The site on this target, a plasmid stabilization system protein from Methanothrix, posed a problem of mixed chemistry. Greasy side chains lay among arginines and lysines, so a binder had to cover nonpolar surface while accommodating the positive charge around it. Every complex described here was modelled, and every binding outcome is a prediction rather than a measurement.

Target sequence: MTYTLIILPRAQKYLDELGEDDIKKIGSGIEELKKNPYRSRPLVDIKKLRGFRSPPMYRLRVGRHRLRYFGIGCGIISLRRPKERYT

Starting sequence of the 91-residue minibinder: GLTIKVTIDGRTYVIDITEDKNGKIYAVLEPDNEDDEDEDENPPVVIFLAIKNPGEPVEFYIVGVNGISDSTVKEAMEIFKKATNDYVASQ

In silico complex, binder last:
Amino acid sequence: MTYTLIILPRAQKYLDELGEDDIKKIGSGIEELKKNPYRSRPLVDIKKLRGFRSPPMYRLRVGRHRLRYFGIGCGIISLRRPKERYT
Amino acid sequence: GLTIKVTIDGRTYVIDITEDKNGKIYAVLEPDNEDDEDEDENPPVVIFLAIKNPGEPVEFYIVGVNGISDSTVKEAMEIFKKATNDYVASQ
């Protein structure tokens, strides 16, 4: 099963500005989200964020980057730029 | 796509709008984290989502609200709805 991933313009701009090593790592994480955006697993560090519902929000960690997204049925919307202040 | 910054009651928010290949439109309003110096694990937040399926009305959702006055939330939603509806009409 493959999930649709929508990357919002601000998040896309952030991704376009990353160096090659970071973009490769984040790209691999994004491909894993397309397979399953809900289940945390080895090398795919997913956390459901507290206080958000209708829809719930999640965060994928890739090194120092954090990608936040909504869980909306069969589709996923990448909501924002990753946070760089956390490792 | 379209990205707009707005300031409401001293806080900056971002409205981010995009369209997929099928004409489905997604819009999100959220705080501008680059202006946010909040140290709390539960910071002040307003997050809205809008989804527009082709041929259907725009669906608006309040994803999360914390630490923000009702009047600010109402103003933010009014601005978010206008920006989203304007974008939809321009397509």

The starting binder presented a set of strands. Its V14, D16 and T18 covered the target's L8 to R10 stretch, while its Y26 and V28 reached the target's I6, L8 and F70. Binder V45, I47, L49 and V63 lay over a patch formed by target F52, P55, M57 and F70, and binder E30, D32 and E34 paired with target arginines.

## Mutant 1: positions 45 and 61

With V45->R/Y61->R, the binder was predicted to hold the target more firmly than the starting design did. On binder strand 4, R45 leaned on target F52 as the valine had, something arginine's long aliphatic stem allows. On strand 5, Y61 had grazed target S54, and R61 also brushed P55 and I72. These small differences did not explain the gain, but both mutations were carried forward.

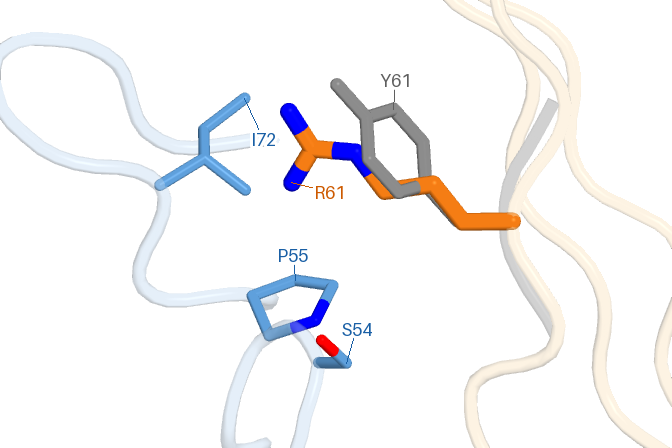
Y61->R near target S54, P55 and I72, with the old side chain gray, the new one orange and target residues blue. The close-ups each come from a single predicted structure, whose polar contacts are dashed; some don't hold up in repeat predictions, and the text doesn't count them.

## Mutant 2: positions 62 and 85

One would expect I62->V/N85->D to bind about as tightly as the best design so far. The binder's loop residue 62 only skimmed target S54, and R53 too once shortened, while its helix residue 85 made no lasting contact in either form. Binder E39 settled against target R59 without evident benefit. Neither mutation was kept.

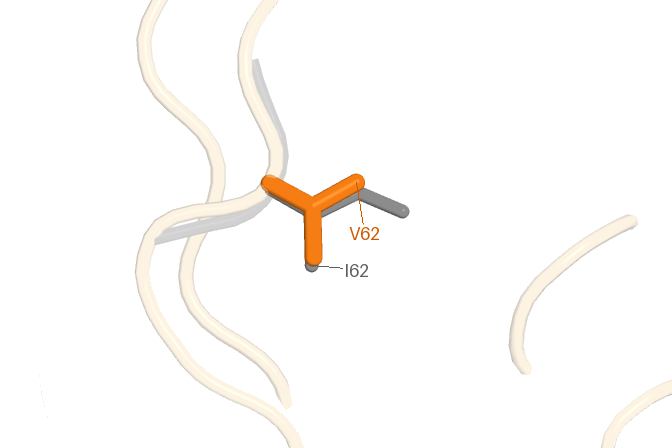
I62->V, with no target residue close enough to be drawn.

## Mutant 3: positions 16 and 26

For D16->Y/Y26->W, predicted binding was far weaker than that of the best design so far. On binder strand 2, D16 had lain against target L8, P9 and R10 and hydrogen-bonded to the R10 backbone. Tyrosine retained L8 and P9 but lost R10. On strand 3, W26 met target I72 where Y26 had met I6, and the binder adopted a different pose. Losing the aspartate's anchor was a plausible cause, though the larger ring at 26 could also have contributed.

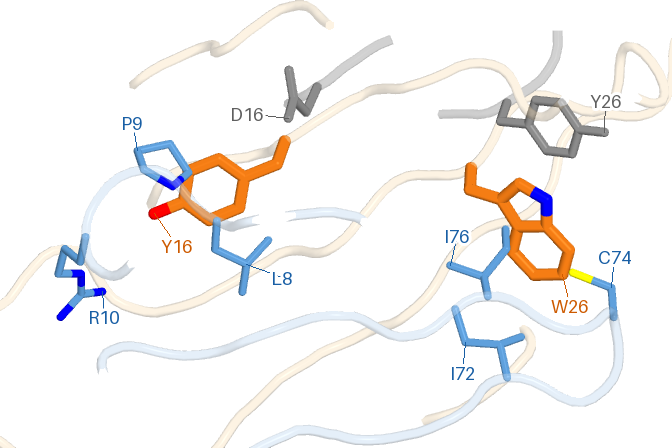
D16->Y/Y26->W with target L8, P9, R10, I72, C74 and I76, the old binder laid onto the new pose.

## Mutant 4: positions 45 and 47

With R45->W/I47->W, the modelled binder held the target less firmly. Both strand 4 tryptophans inherited their predecessors' partners: target F52 for position 45, and F52, M57 and F70 for position 47. The added bulk reached nothing new, and binder V63 lost touch with target M57, suggesting that the rings crowded an already covered patch.

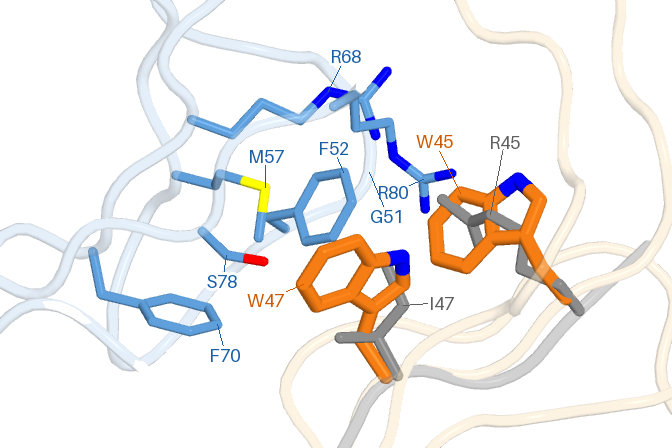
R45->W/I47->W among target residues including F52, M57 and F70.

## Mutant 5: positions 33, 40 and 61

N33->Q/D40->Y/R61->M would be expected to bind more weakly than the best design so far. In the binder's acidic loop, Y40 found target K47 and a backbone hydrogen bond with R50, where D40 had had no steady partner. However, Q33 and M61 lost their predecessors' faint contacts, and the pose shifted. Binder R45 and I47 came off target F52, and binder D32 lost its salt bridge to target R10, losses that the new contacts apparently could not offset.

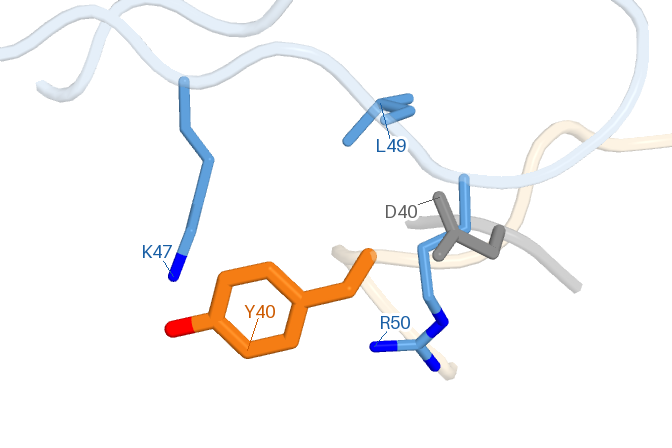
D40->Y beside target K47, L49 and R50, the old binder laid onto the new pose.

## Mutant 6: positions 2, 17 and 47

For L2->K/I17->L/I47->T, computed binding was stronger than that of the best design so far. Binder positions 2 and 17, on strands 1 and 2, merely grazed target P9 before and after. T47 still rested on target F52 and F70 but no longer reached M57, and binder D40 gained a backbone-mediated hydrogen bond with target R50. Threonine is compact and branched, which suits a strand and may have eased the fit, although its share of the gain was not isolated. All three mutations were carried forward.

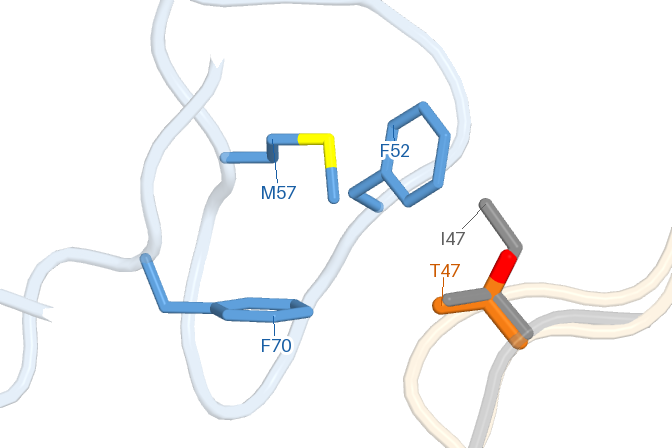
I47->T facing target F52, M57 and F70.

## Mutant 7: positions 14, 38 and 65

With V14->E/D38->R/V65->F, the binder was predicted to grip the target less firmly. On binder strand 2, E14 added a salt bridge to the valine's packing against target R10. Loop residue 38 remained without a steady partner, and F65 on strand 6 just brushed target G51. Meanwhile, binder E30 and E34 lost their hold on target R80 and R81. Reversing a charge in an acidic loop near a basic surface may have cost more than the new bridge supplied.

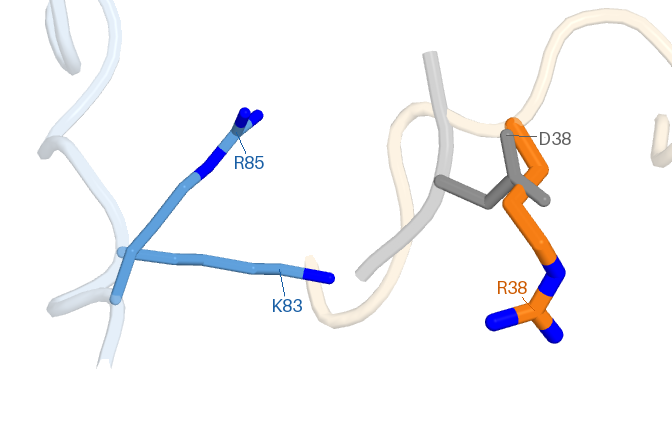
D38->R with target K83 and R85.

## Mutant 8: positions 14 and 85

One would expect V14->F/N85->D to bind about as tightly as the best design so far. Binder F14 lay against target R10 as valine had, and D85 again had no steady contact. Binder T3 gained contact with that arginine while binder D32 lost its salt bridge to it, perhaps an even trade. Neither mutation was retained.

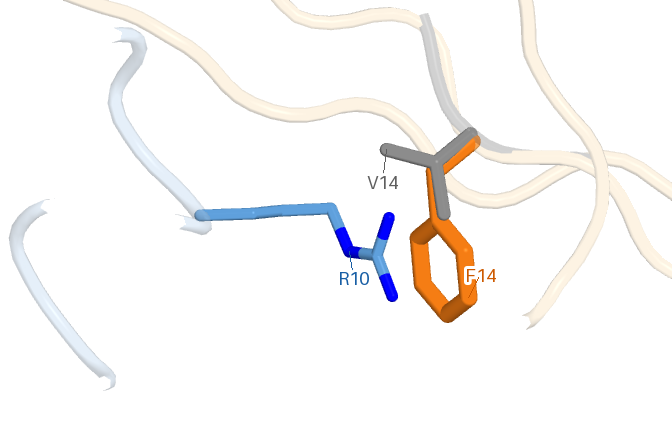
V14->F beside target R10.

## Mutant 9: positions 14 and 63

For V14->Y/V63->P, predicted binding surpassed that of the best design so far. Binder Y14 lay on target R10, now joined by binder T3. In the loop, P63 gave up the valine's contact with target F52 but kept P55, F70 and the backbone hydrogen bond with R53. Proline restricts the backbone and may have held this loop in a shape suited to the target. Since an aromatic ring at 14 had brought no gain in mutant 8, proline was the likelier contributor, though it was not tested alone. Both mutations were carried forward.

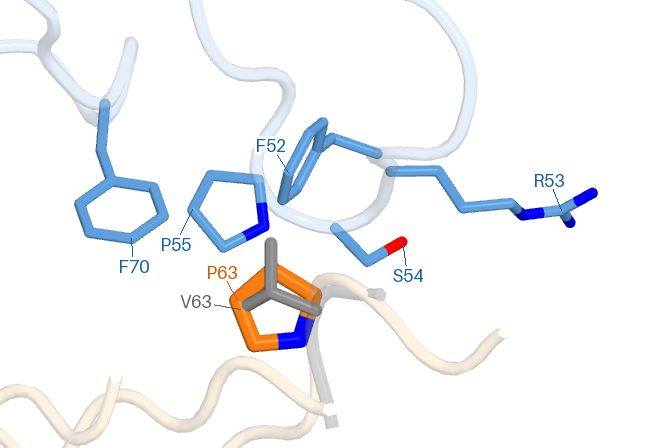
V63->P with target F52, R53, S54, P55 and F70.

## Mutant 10: positions 39, 45 and 64

With E39->W/R45->K/G64->M, the binder was predicted to hold the target far less firmly. No reliable pose emerged, so only the old contacts could be read. Binder loop residue E39 had formed salt bridges with target R59 and R66, which tryptophan cannot do. Binder R45 had rested on target F52, and G64 on strand 6 had skimmed G51 and F52. Removing the carboxylate was the most obvious suspect, but the three effects could not be separated.

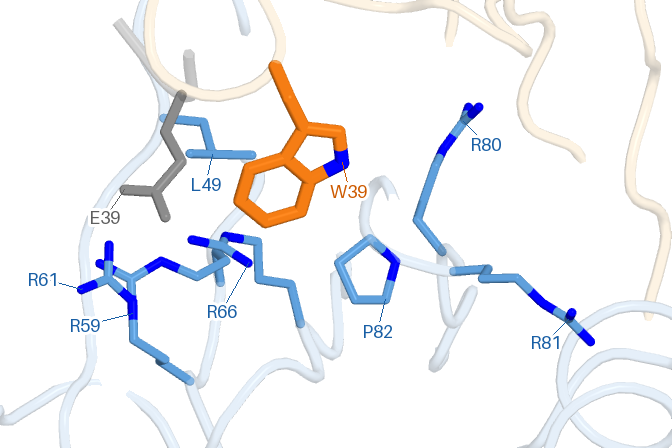
E39->W near target residues including R59 and R66, the mutant laid onto the earlier design's pose.

## Mutant 11: positions 20 and 63

D20->I/P63->N would be expected to bind far more weakly than the best design so far. On binder strand 2, I20 packed against target I6, which the aspartate had hardly reached. But N63 only brushed target S54 and P55, losing the F70 contact and the R53 backbone bond. The pose shifted, pulling binder T18 off target P9 and binder Y26 off target I6. A polar, more flexible residue probably suited this nonpolar patch poorly.

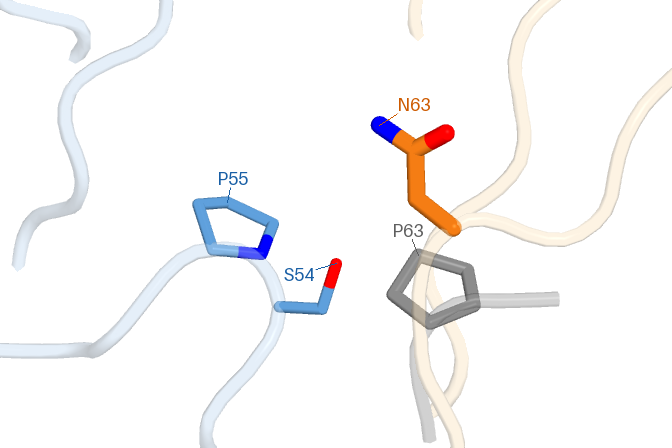
P63->N near target S54 and P55, the old binder laid onto the new pose.

## Mutant 12: positions 14, 19 and 63

For Y14->V/E19->K/P63->V, computed binding fell below that of the best design so far. This undid mutant 9 and reversed a charge on binder strand 2 that had no steady partner. Binder V14 still touched target R10, although binder T3 no longer did. Binder V63 regained target F52 and kept the proline's contacts, and binder E34 formed salt bridges with target R68 and R80. The extra contacts did not account for the result, which was consistent with proline helping through loop shape.

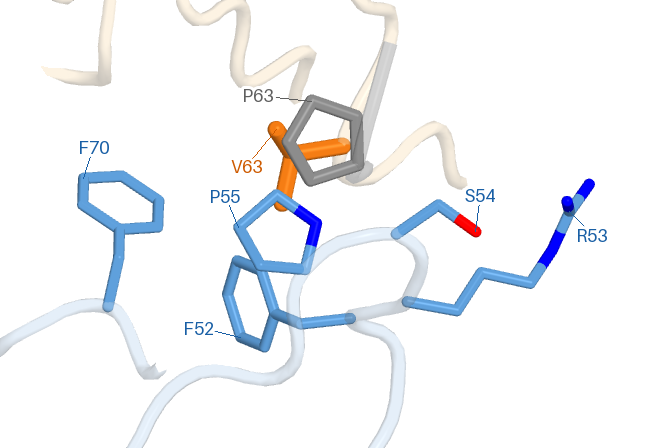
P63->V with target F52, R53, S54, P55 and F70.

## Mutant 13: positions 26 and 47

With Y26->K/T47->W, the modelled binder held the target far less firmly. Binder Y26 had spanned target I6 and I76, whereas lysine, slender and charged, kept only I6. Binder W47 added target M57 to the threonine's F52 and F70, yet this was the second setback involving tryptophan there. Poorer coverage of the isoleucines and crowding at 47 may both have mattered.

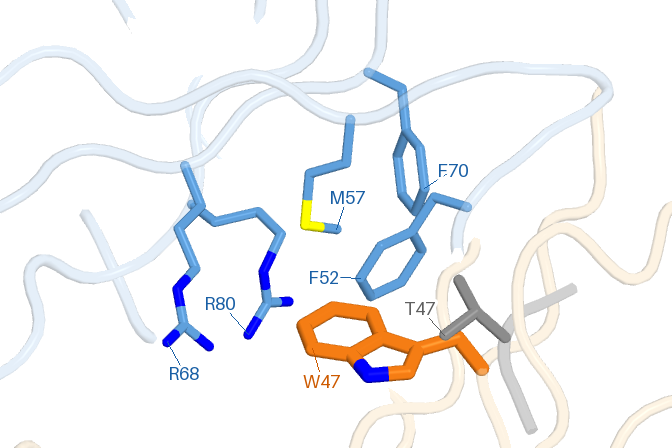
T47->W among target F52, M57, R68, F70 and R80.

## Mutant 14: positions 17 and 64

One would expect L17->I/G64->Y to bind about as tightly as the best design so far. Binder residue 17 remained at the fringe of target P9. Binder Y64 lay against target G51 and F52, which glycine had only skimmed, but binder R45 lost F52, so the ring seemed to replace a contact rather than add one. Neither mutation was kept.

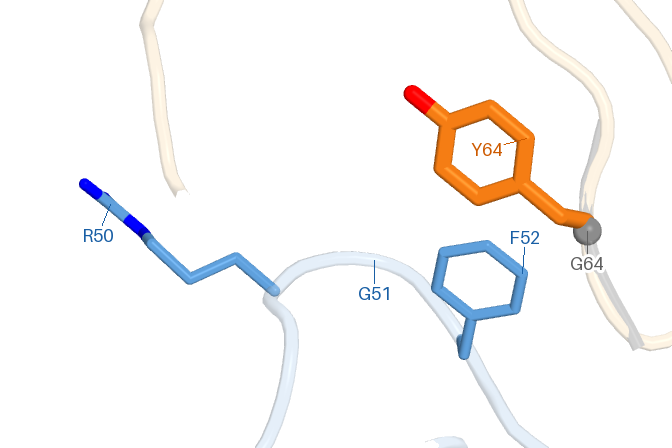
G64->Y beside target R50, G51 and F52.

## Mutant 15: positions 26 and 28

For Y26->K/V28->R, predicted binding was far weaker than that of the best design so far, and the complex could not be placed with confidence. These neighbours on the face of binder strand 3 had covered target I6 and I76, and L8 and F70, respectively. Putting positive charges over that greasy surface, on an already basic site, probably made burial too costly.

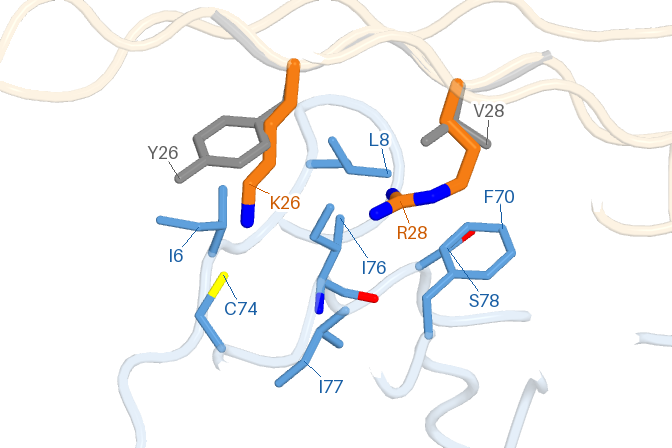
Y26->K/V28->R near target residues including I6, L8, F70 and I76, the mutant laid onto the earlier design's pose.

## Mutant 16: positions 61 and 63

With R61->Y/P63->V, the binder was predicted to hold the target less firmly. Both positions reverted to their starting residues. Binder Y61 grazed only target S54, losing the arginine's light touch on P55 and I72. Binder V63 kept the R53 backbone bond and added target F52 and M57. As in mutant 12, the valine's wider reach brought no net advantage, though the reversion at 61 could have shared responsibility.

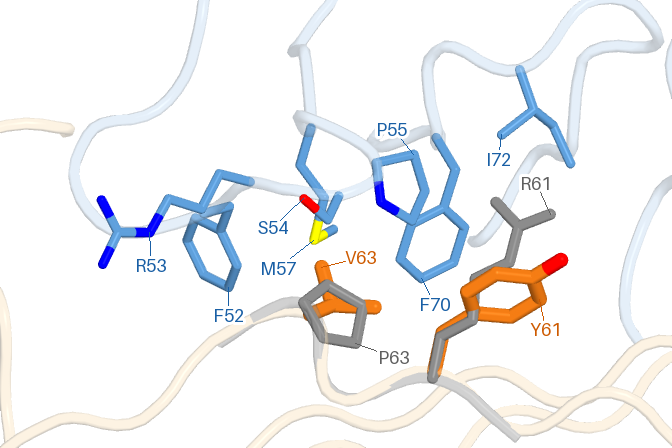
R61->Y/P63->V with target residues including F52, R53, P55, M57 and F70.

## Mutant 17: positions 14, 61 and 62

Y14->F/R61->H/I62->L would be expected to bind about as tightly as the best design so far. Binder F14 still lay on target R10, suggesting that the tyrosine hydroxyl was dispensable. Binder H61 brushed target S54 and P55 but no longer I72, and L62 skimmed target R53 as isoleucine had. These peripheral changes seemed well tolerated, but none was carried forward.

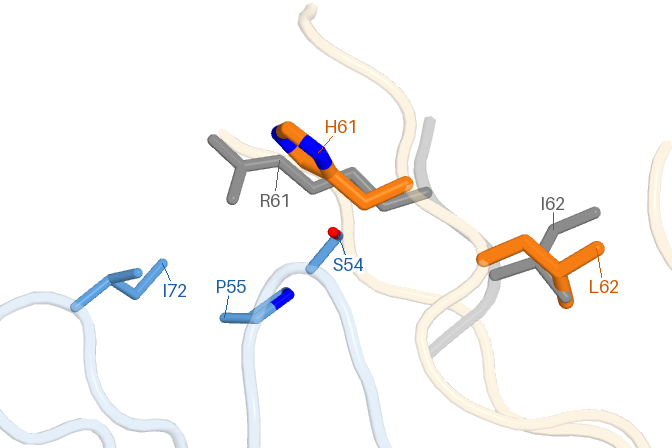
R61->H/I62->L near target S54, P55 and I72.

## The final design

The best design overall was mutant 9, carrying L2->K/V14->Y/I17->L/V45->R/I47->T/Y61->R/V63->P. It was predicted to bind far more strongly than the starting design, with a confidently modelled interface.

Final sequence: GKTIKVTIDGRTYYIDLTEDKNGKIYAVLEPDNEDDEDEDENPPRVTFLAIKNPGEPVEFRIPGVNGISDSTVKEAMEIFKKATNDYVASQ

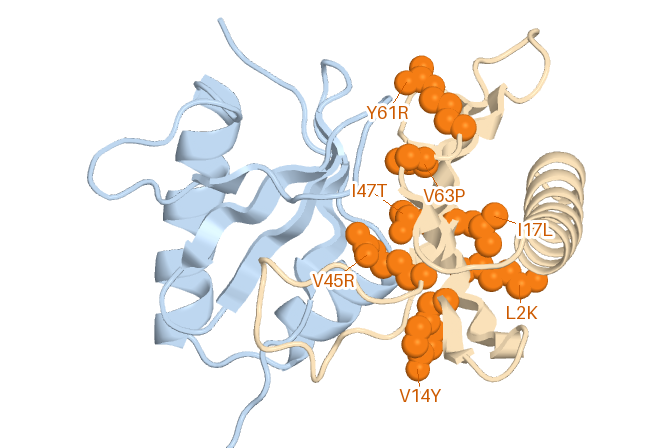
The final complex, with the target pale blue, the binder pale orange and side chains that differ from the start shown as orange spheres.

## What this target wants

Because mutations came in groups, the preferences at single positions remained inferences. Over the target's F52, P55 and F70 patch, the predictions favored compact binder residues: threonine at 47 and proline at 63, with its backbone bond to target R53, flanked by R45 and L49. They also favored keeping binder Y26 and V28 over the target's I6, L8, I76 and F70. Around target P9 and R10, the favored designs kept binder D16 and its hydrogen bond, supported by T18, while position 14 accepted tyrosine or phenylalanine about equally.

For the basic rim, the predictions favored an acidic binder loop, with E39 paired to target R59 and R66, E37 to K83, and D40 to K47. Binder positions 17, 62 and 85 tolerated conservative swaps. The predictions argued against tryptophan at 47, positive charge at 26 and 28, asparagine at 63, and aromatic replacements for D16 or E39. Contacts added by a larger side chain were a poor guide to predicted affinity.